# An antibody Fv against a thioredoxin surface

The binder covered a broad patch of an Aculeata thioredoxin, spanning a helix, neighbouring strands and the loops at their ends. Aspartates and glutamates ran across this surface, interspersed with isoleucines, leucines and prolines. Nothing was tested at the bench, so all structures and changes in binding described here are model predictions.

Target sequence: MNGTVPVIVNFHADWCDPCKILTPKLIELIEPMDKLDLAIIDVEENPELVHVFEVKAVPAVIAISNGLVVDKFIGLVNNEMIENLIQKLIHEGPMNTENNKS

Starting design: VH: EVQLVESGGGLVQPGGSLRLSCATSGFTISRYNMSWVRQAPGKGLVWIGEVRKGDGSTNYTPSLKDQFTISRDNAKNTLYLQMNSLRAEDTAVYYCTRSSPRGADIGHPYFIYWGQGTLVTVSS VL: DIQMTQSPSSLSASVGDRVTITCRASQDIRSFLNWYQQKPGKAPKLLIYYAIILQSGVPSRFSGSGSGTDFTFTISSLQPEDIATYYCQQSRSLPITFGQGTKLEIK

Co-folded model of the target and the binder:
Amino acid sequence: MNGTVPVIVNFHADWCDPCKILTPKLIELIEPMDKLDLAIIDVEENPELVHVFEVKAVPAVIAISNGLVVDKFIGLVNNEMIENLIQKLIHEGPMNTENNKS
Amino acid sequence: EVQLVESGGGLVQPGGSLRLSCATSGFTISRYNMSWVRQAPGKGLVWIGEVRKGDGSTNYTPSLKDQFTISRDNAKNTLYLQMNSLRAEDTAVYYCTRSSPRGADIGHPYFIYWGQGTLVTVSS
Amino acid sequence: DIQMTQSPSSLSASVGDRVTITCRASQDIRSFLNWYQQKPGKAPKLLIYYAIILQSGVPSRFSGSGSGTDFTFTISSLQPEDIATYYCQQSRSLPITFGQGTKLEIK
Repeated sequence: MNGTVPVIVNFHADWCDPCKILTPKLIELIEPMDKLDLAIIDVEENPELVHVFEVKAVPAVIAISNGLVVDKFIGLVNNEMIENLIQKLIHEGPMNTENNKS
Repeated sequence: EVQLVESGGGLVQPGGSLRLSCATSGFTISRYNMSWVRQAPGKGLVWIGEVRKGDGSTNYTPSLKDQFTISRDNAKNTLYLQMNSLRAEDTAVYYCTRSSPRGADIGHPYFIYWGQGTLVTVSS
Repeated sequence: DIQMTQSPSSLSASVGDRVTITCRASQDIRSFLNWYQQKPGKAPKLLIYYAIILQSGVPSRFSGSGSGTDFTFTISSLQPEDIATYYCQQSRSLPITFGQGTKLEIK
């Protein structure tokens, strides 16, 4: 086992009204899971990460698996998109088949 | 289910030392920032410090830094607080707590999961 | 260090009353402000994080507002089980600091 799980990265800001709905929802969905990590990044506190991931607007959601960006949603992110992303990271990765991807 | 259970509190004489333990279950301790917070009887909450997820680096309230050491044992899923040169003002209930959200920027913690606390009394 | 000052230090209110507690930071903490409830003999319980966001399972009568240096915690209709001490806590910068607490009683 490689010892790391996929990470959903949420970029947000206190001046971002849609972020105030999205971020708590991500926390609620991901906190009880052990197959997926969540990182919440305030863009005013982390300008280097904003630059590295080319985050042009908030809210933003970026999925990282095995050190690679595998998905990126900038701006409009609804519940269906989040739920599909979570299922993709959990099931289409190591758990989507009878055998784990190695 | 996430659980945190502190132990090791008790009566200690001034100048003494004591090590508190926080046994955790329901999560992998090295994936979270872990903190100690204390509360003197009838007083408010004081953050002592943290051990960070991953590399285990530590941060402390500056006035407490020389007196307290936070460490963890990943294999045992246990957090420790070593307390030295104890004085009467160190009498308090000591809580361990886990920062949330999981994987979040460690500079901006809020604390969902707390132990029940363990009482340390420093008295001559 | 960022000092957090709560007002009032204590208050009494009747069941059904609207209760307001304020918290002021000594410097700008943006929205990195959390609210906790603590009942005697128990650990603190997180109610609100990021100034306005209700923690899962917390009743909707609790709310938070504010940003920058001035923050407000509100109970829209006080219930008997809300007897507790309430704390604000900043998470903008280390060291993490708490307000001195507000003791709420039912009269």

Binder residues are marked HC (heavy chain) or LC (light chain), and unmarked residues belong to the target. Numbering is sequential along each chain and follows no antibody scheme. Each variant was built on, and compared with, the best design so far, called the working design.

## Variant 1

Incorporating HC H108→P/LC R30→L was predicted to reduce affinity sharply. In CDR-L1, LC R30 had formed salt bridges with D14, D42 and E45, while HC H108 in CDR-H3 had rested against E45. The variant could not be placed reliably on the target. Leucine cannot pair with carboxylates and proline restricts a loop's backbone, so either edit could have been responsible.

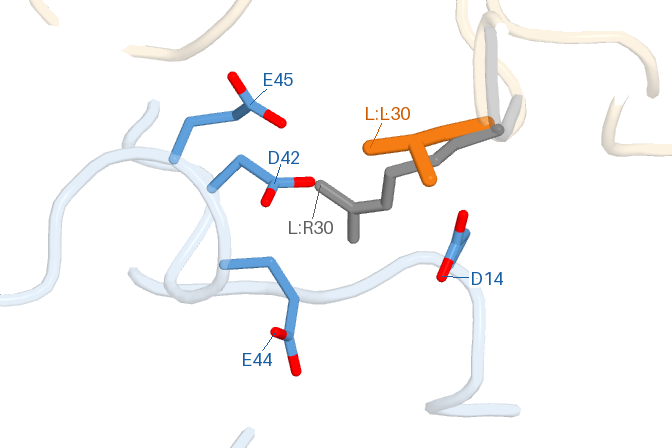
LC R30→L is overlaid on the earlier pose near D14, D42, E44 and E45, with the old side chain gray, the new one orange and target residues blue. Dashes in these pictures mark polar contacts in a single prediction; only those that persist from model to model count as bonds in the text.

## Variant 2

For HC S100→I/HC Y110→M/LC F32→D, predicted binding went steeply downward. The two CDR-H3 residues had only grazed E31 and I27, respectively, whereas LC F32 had packed against D42 and E45. No dependable pose emerged. An aspartate beside those carboxylates would plausibly be repelled, although the edits were not separated.

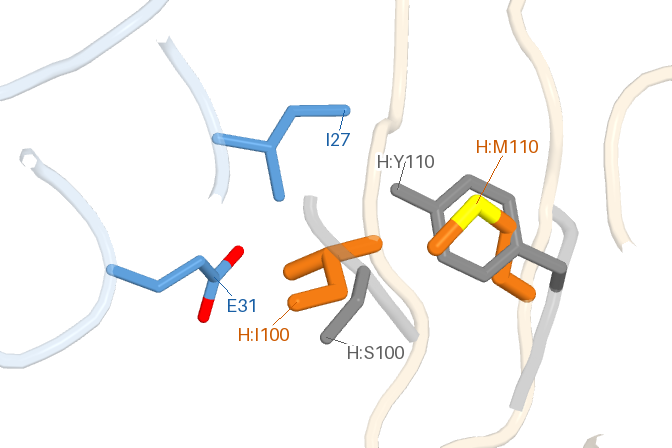
HC S100→I and HC Y110→M are overlaid on the earlier pose beside I27 and E31.

## Variant 3

The binder with HC Y110→K/LC Y49→W was a much weaker predicted hit than the working design. Framework residue LC Y49 had packed against I27 on the target helix, which HC Y110 also brushed. The new pose was uncertain, but a charge and a bulkier ring may have been awkward neighbours for this nonpolar side chain.

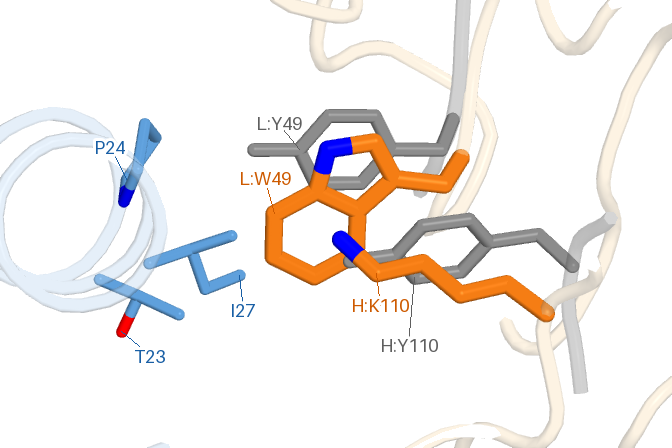
LC Y49→W and HC Y110→K are shown with T23, P24 and I27.

## Variant 4

After HC R31→E/LC R92→L, modelled binding deteriorated greatly. HC R31 in CDR-H1 had formed a salt bridge with D37, and LC R92 in CDR-L3 had done so with E45. The model found no convincing placement. Reversing one charge and removing the other probably weakened attraction at both ends of the patch.

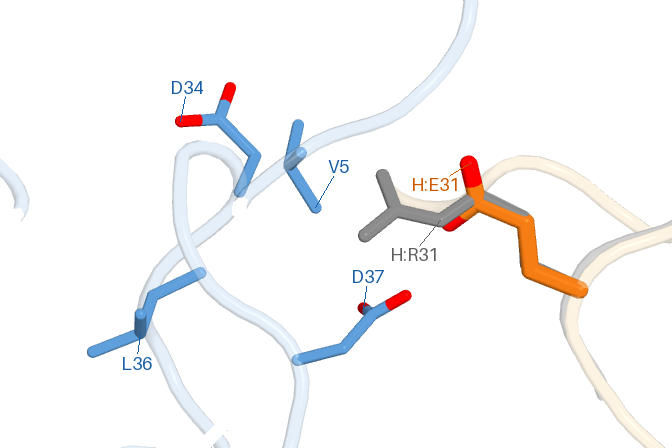
HC R31→E is overlaid on the earlier pose near V5, D34, L36 and D37.

## Variant 5

The HC R31→K/HC R102→S variant was predicted to bind far less tightly than the working design. Both arginines had paired with D37, and HC R102 in CDR-H3 had also hydrogen-bonded to the backbone of I30, M33 and L36. The pose became unreliable. Lysine keeps the charge but lacks arginine's broad, flat hydrogen-bonding group; its effect could not be separated from that of the serine.

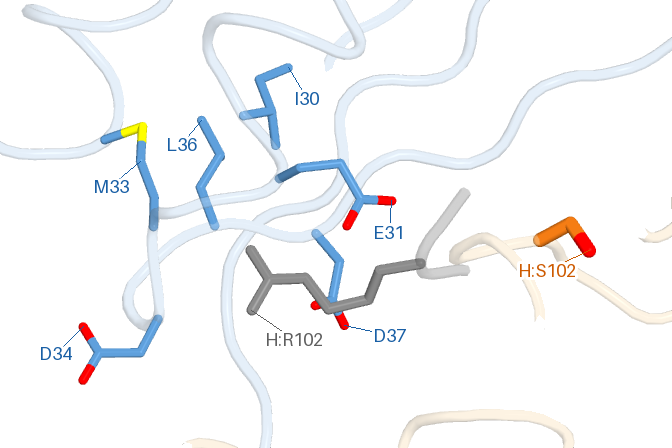
HC R102→S is overlaid on the earlier pose near I30, E31, M33, D34, L36 and D37.

## Variant 6

HC P101→N/LC I52→K was a probable impairment in the model. HC P101 had packed against I27 and I40, and LC I52 in CDR-L2 against K20. With no trustworthy pose, the explanation remained an inference: asparagine put a polar group at a greasy spot, and lysine brought like charges together. The starting design remained the working design.

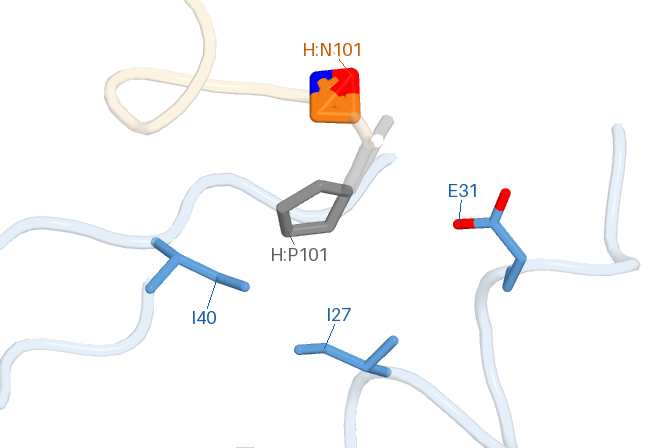
HC P101→N is shown with I27, E31 and I40.

## Variant 7

Incorporating HC R98→F/HC Y113→R/LC Y50→R was predicted to boost affinity. In CDR-L2, LC Y50 had packed against H12 and D14 and hydrogen-bonded to D42 and the D14 backbone. LC R50 instead formed salt bridges with D14 and D42, though LC S31 stopped packing against D14.

In CDR-H3, HC F98 gave up the salt bridge to E31, and HC position 113 made no consistent contact before or after. Charge pairing by LC R50 was the likeliest source of the gain, but it was not isolated. All three edits entered the working design.

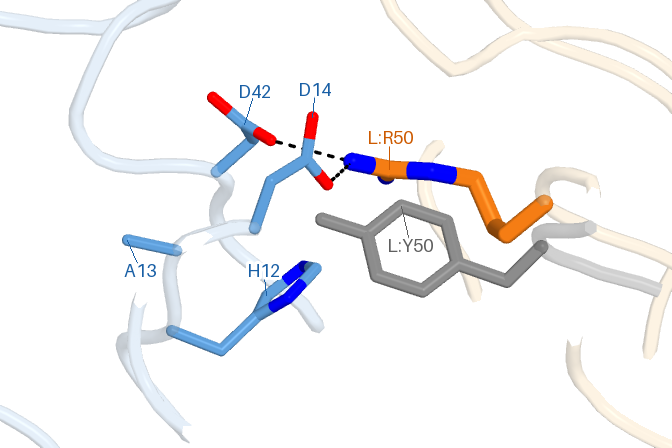
LC Y50→R is shown with H12, A13, D14 and D42.

## Variant 8

With HC N33→Y/LC R92→Y, the predicted direction of binding was sharply downward. HC N33 in CDR-H1 had made no lasting target contact, while LC R92 had paired with E45. The variant had no credible pose. Tyrosine, like leucine earlier, could not replace that salt bridge, though the added heavy-chain bulk may also have mattered.

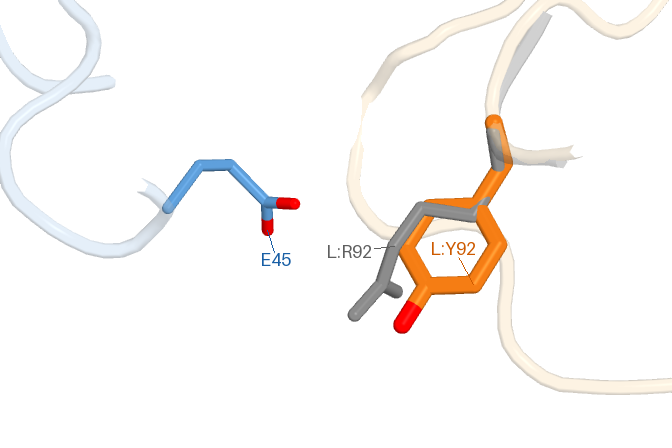
LC R92→Y is overlaid on the earlier pose beside E45.

## Variant 9

The binder carrying HC R102→W/LC R30→N was modelled as a far weaker hit. In the working design, LC R30 paired with D14, D42, E44 and E45, and HC R102 engaged D37 and the nearby target backbone. No reliable placement survived. Asparagine could not offset the acidic cluster's charge, and tryptophan may have been too bulky for its site.

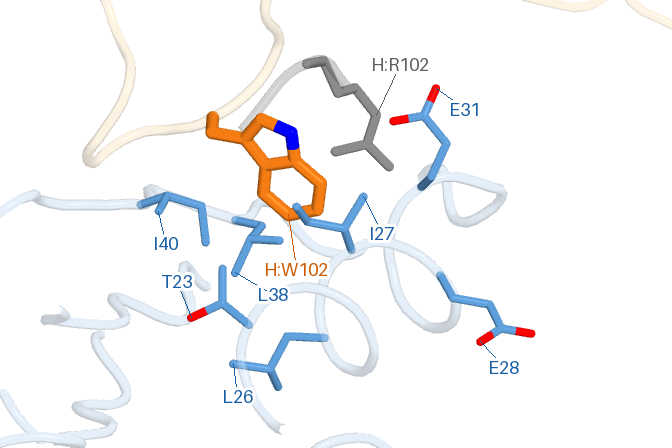
HC R102→W is overlaid on the earlier pose near T23, L26, I27, E28, E31, L38 and I40.

## Variant 10

Predicted binding after HC R31→I/LC R30→S deteriorated severely. HC R31 had packed against D34, hydrogen-bonded to its backbone and paired with D37, while LC R30 had served the acidic cluster around D42. The model could not settle on a pose, plausibly because both replacements lacked arginine's reach and charge.

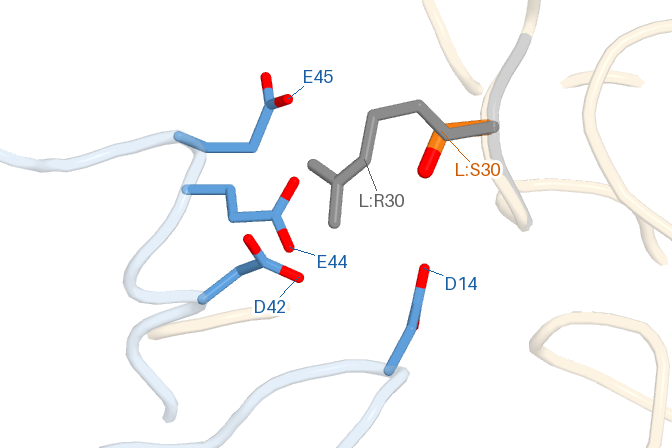
LC R30→S is overlaid on the earlier pose near D14, D42, E44 and E45.

## Variant 11

The HC F98→R/HC R102→A variant was predicted to bind more tightly than the working design. HC F98 had made no stable contact, whereas the restored arginine formed a salt bridge with E31 and a hydrogen bond to its backbone. HC A102 gave up the bonds to D37 and the target backbone and only brushed L38.

Meanwhile, HC T28 and HC Y32 gained hydrogen bonds to D34, so the smaller side chain may have let CDR-H1 settle closer. Whether alanine helped or was merely tolerated, the many contacts of HC R102 had proved dispensable here. Both edits were carried forward.

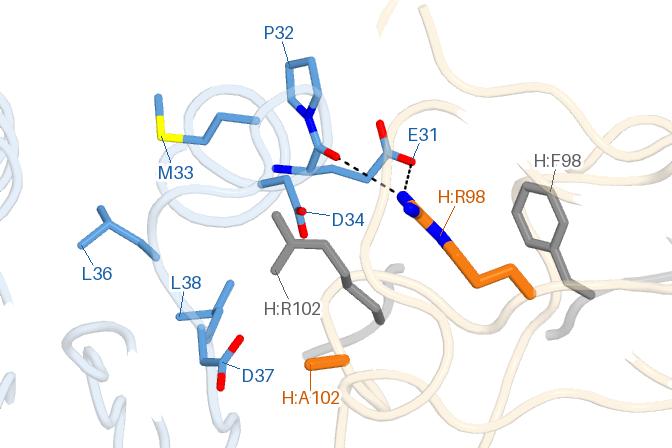
HC R102→A and HC F98→R are shown with E31, P32, M33, D34, L36, D37 and L38.

## Variant 12

HC R31→S/HC I106→Y was, by prediction, a major impairment. HC R31 had by now packed against V5 and D34, paired with D34 and D37, and hydrogen-bonded to the backbone of D34 and L36. HC I106 in CDR-H3 had shared a backbone hydrogen bond with I40. The new pose was doubtful. Serine was probably too short to replace the arginine, and tyrosine may have disturbed the backbone pairing.

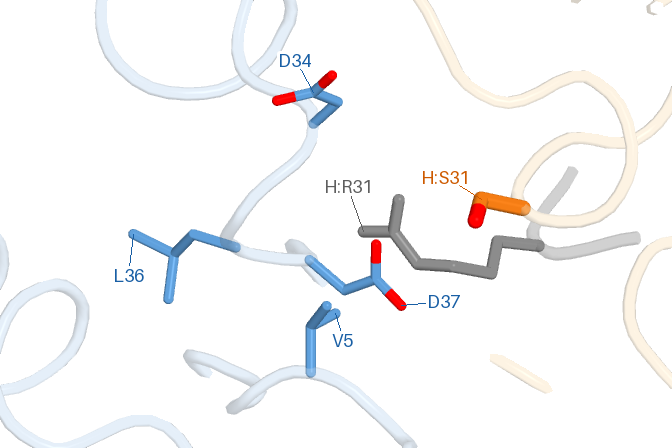
HC R31→S is shown with V5, D34, L36 and D37.

## Variant 13

Incorporating HC R113→H/LC S56→N was expected to reduce affinity. HC R113 had come to form a salt bridge with E31, and LC S56 in CDR-L2 had packed against E28; the replacements only skimmed these residues. HC T28 and HC Y32 also lost hydrogen bonds to D34, and HC R31 lost its packing against V5. Histidine, shorter and mostly neutral, was probably a poorer partner for glutamate.

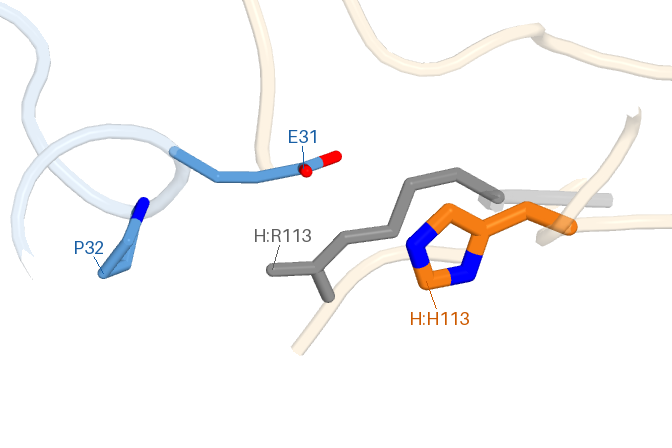
HC R113→H is shown with E31 and P32.

## Variant 14

For HC G26→L/LC S31→T/LC F32→W, computed binding moved strongly downward. LC T31 kept the hydrogen bond to D14 and added packing, while LC W32 kept the packing against D42 and E45 and added a hydrogen bond to E45. However, HC L26 lost glycine's faint touch on D34, HC Y32 lost its bond to D34, and LC R30 stopped packing against E44.

These modest changes did not explain so large a drop. Replacing a flexible glycine may have strained CDR-H1.

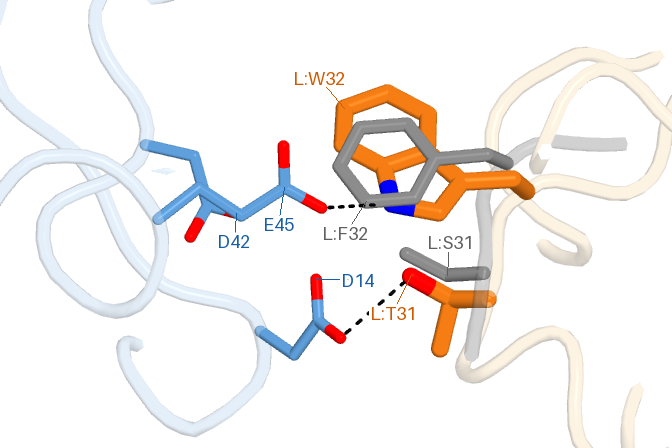
LC F32→W and LC S31→T are shown with D14, D42 and E45.

## Variant 15

The binder with HC S99→N/HC Y110→M was a stronger predicted hit than the working design. HC position 99 had no persistent target contact with either side chain. HC M110, however, packed against I27, which tyrosine had only grazed. Flexible, nonpolar methionine may have fitted the isoleucine better, suggesting that variant 2 had suffered from its other edits. Both changes joined the working design, with neither tested alone.

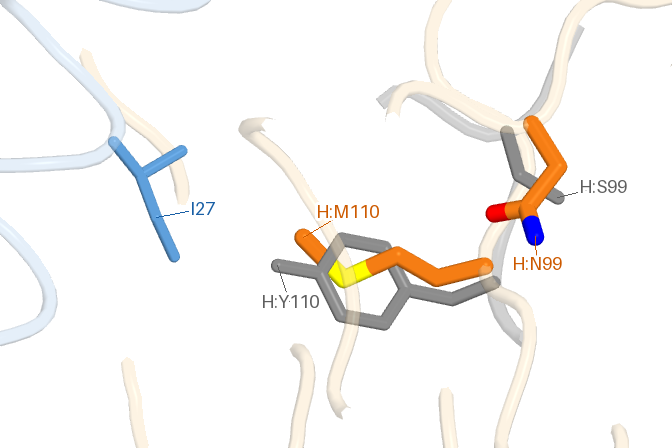
HC Y110→M and HC S99→N are shown with I27.

## Variant 16

After HC G103→D/HC H108→D/LC S56→K, predicted binding deteriorated drastically. HC G103 and HC H108 had lightly touched I27 and E45, respectively, and LC S56 had packed against E28. No secure pose was found. Lysine might have suited E28, but the aspartates added negative charge to a loop facing an acidic surface.

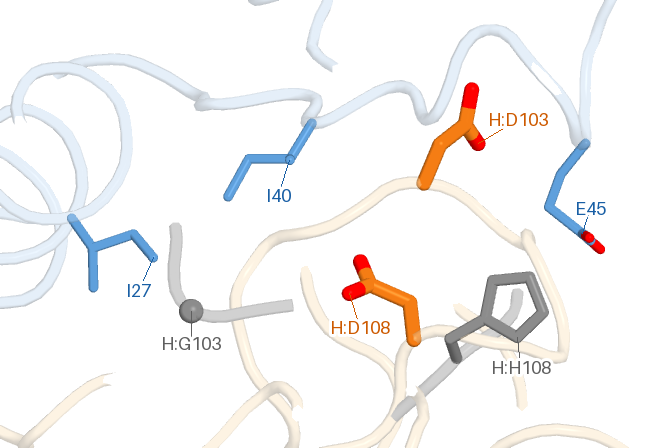
HC H108→D and HC G103→D are overlaid on the earlier pose near I27, I40 and E45.

## Variant 17

The HC A102→R/HC H108→P/LC R30→L variant was computed to bind much less tightly. HC A102 had by now packed against I30, E31 and L38, HC H108 had brushed E45, and LC R30 had paired with the acidic cluster. The placement was again unreliable. Because this repeated both edits of variant 1, the loss could not be pinned on the returning arginine.

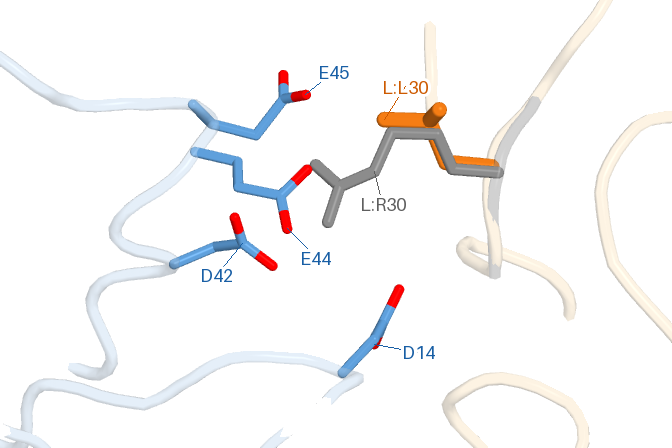
LC R30→L is overlaid on the earlier pose beside D14, D42, E44 and E45.

## Variant 18

HC A102→T/HC D105→H was a probable setback for predicted binding. HC T102 traded alanine's packing for hydrogen bonds to D37 and the L38 backbone. Further along CDR-H3, HC H105 packed against I40 but lost the aspartate's hydrogen bond to H12. LC S56 also stopped packing against E28. The new contacts apparently did not repay those lost, and neither edit was kept.

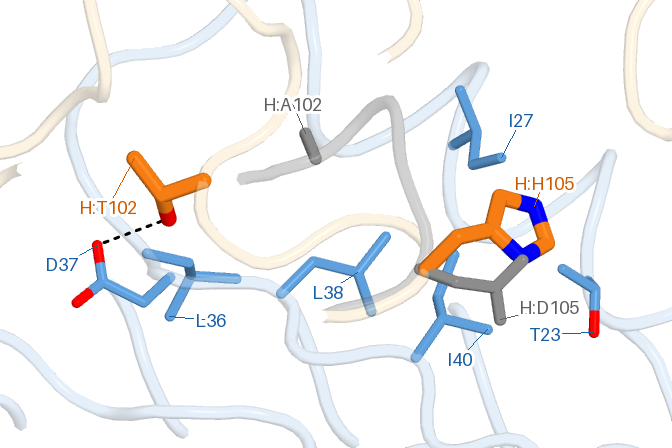
HC A102→T and HC D105→H are shown with T23, I27, L36, D37, L38 and I40, with the old binder overlaid on the new pose.

## The final design

Variant 15 was the best overall, with a confidently modelled interface and far better predicted binding than the start. Its net edits were HC S99→N/HC R102→A/HC Y110→M/HC Y113→R/LC Y50→R, since HC R98 had been removed and then restored.

Final design: VH: EVQLVESGGGLVQPGGSLRLSCATSGFTISRYNMSWVRQAPGKGLVWIGEVRKGDGSTNYTPSLKDQFTISRDNAKNTLYLQMNSLRAEDTAVYYCTRNSPAGADIGHPMFIRWGQGTLVTVSS VL: DIQMTQSPSSLSASVGDRVTITCRASQDIRSFLNWYQQKPGKAPKLLIYRAIILQSGVPSRFSGSGSGTDFTFTISSLQPEDIATYYCQQSRSLPITFGQGTKLEIK

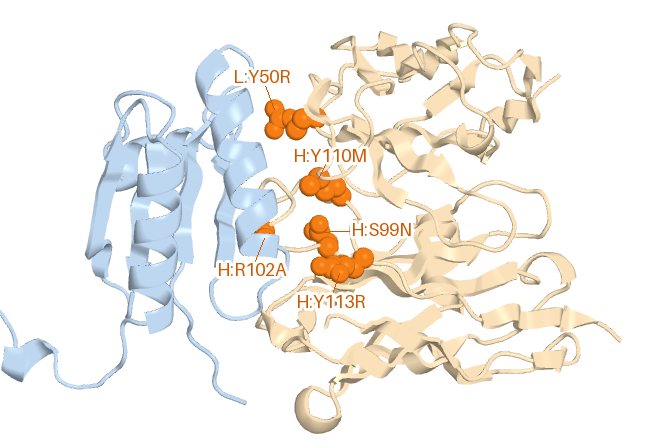
The final complex is shown with the target pale blue, the binder pale orange and the side chains that differ from the start as orange spheres.

## What this target wants

The predictions favored arginines facing three acidic areas. LC R30, LC R50 and LC R92 shared the cluster of D14, D42, E44 and E45; HC R31 held D34 and D37, with HC T28 and HC Y32 also bonding to D34; and HC R98 and HC R113 met E31. Every variant that replaced LC R30, LC R92 or HC R31 fared far worse, though always alongside other edits.

Between these areas, the predictions favored nonpolar packing: HC M110 and LC Y49 against I27, LC F32 against D42 and E45, and a small HC A102 among I30, E31 and L38. HC I106 lay against A39 and I41 while pairing with the I40 backbone, and HC D105 supplied a hydrogen bond to H12.

The modelled outcomes argued against new acids near the target's carboxylates, polar or charged groups beside I27, and larger aromatics at established packing sites. Because edits came in groups, these patterns were firmer than any verdict on one residue, and extra contacts alone did not ensure better predicted binding.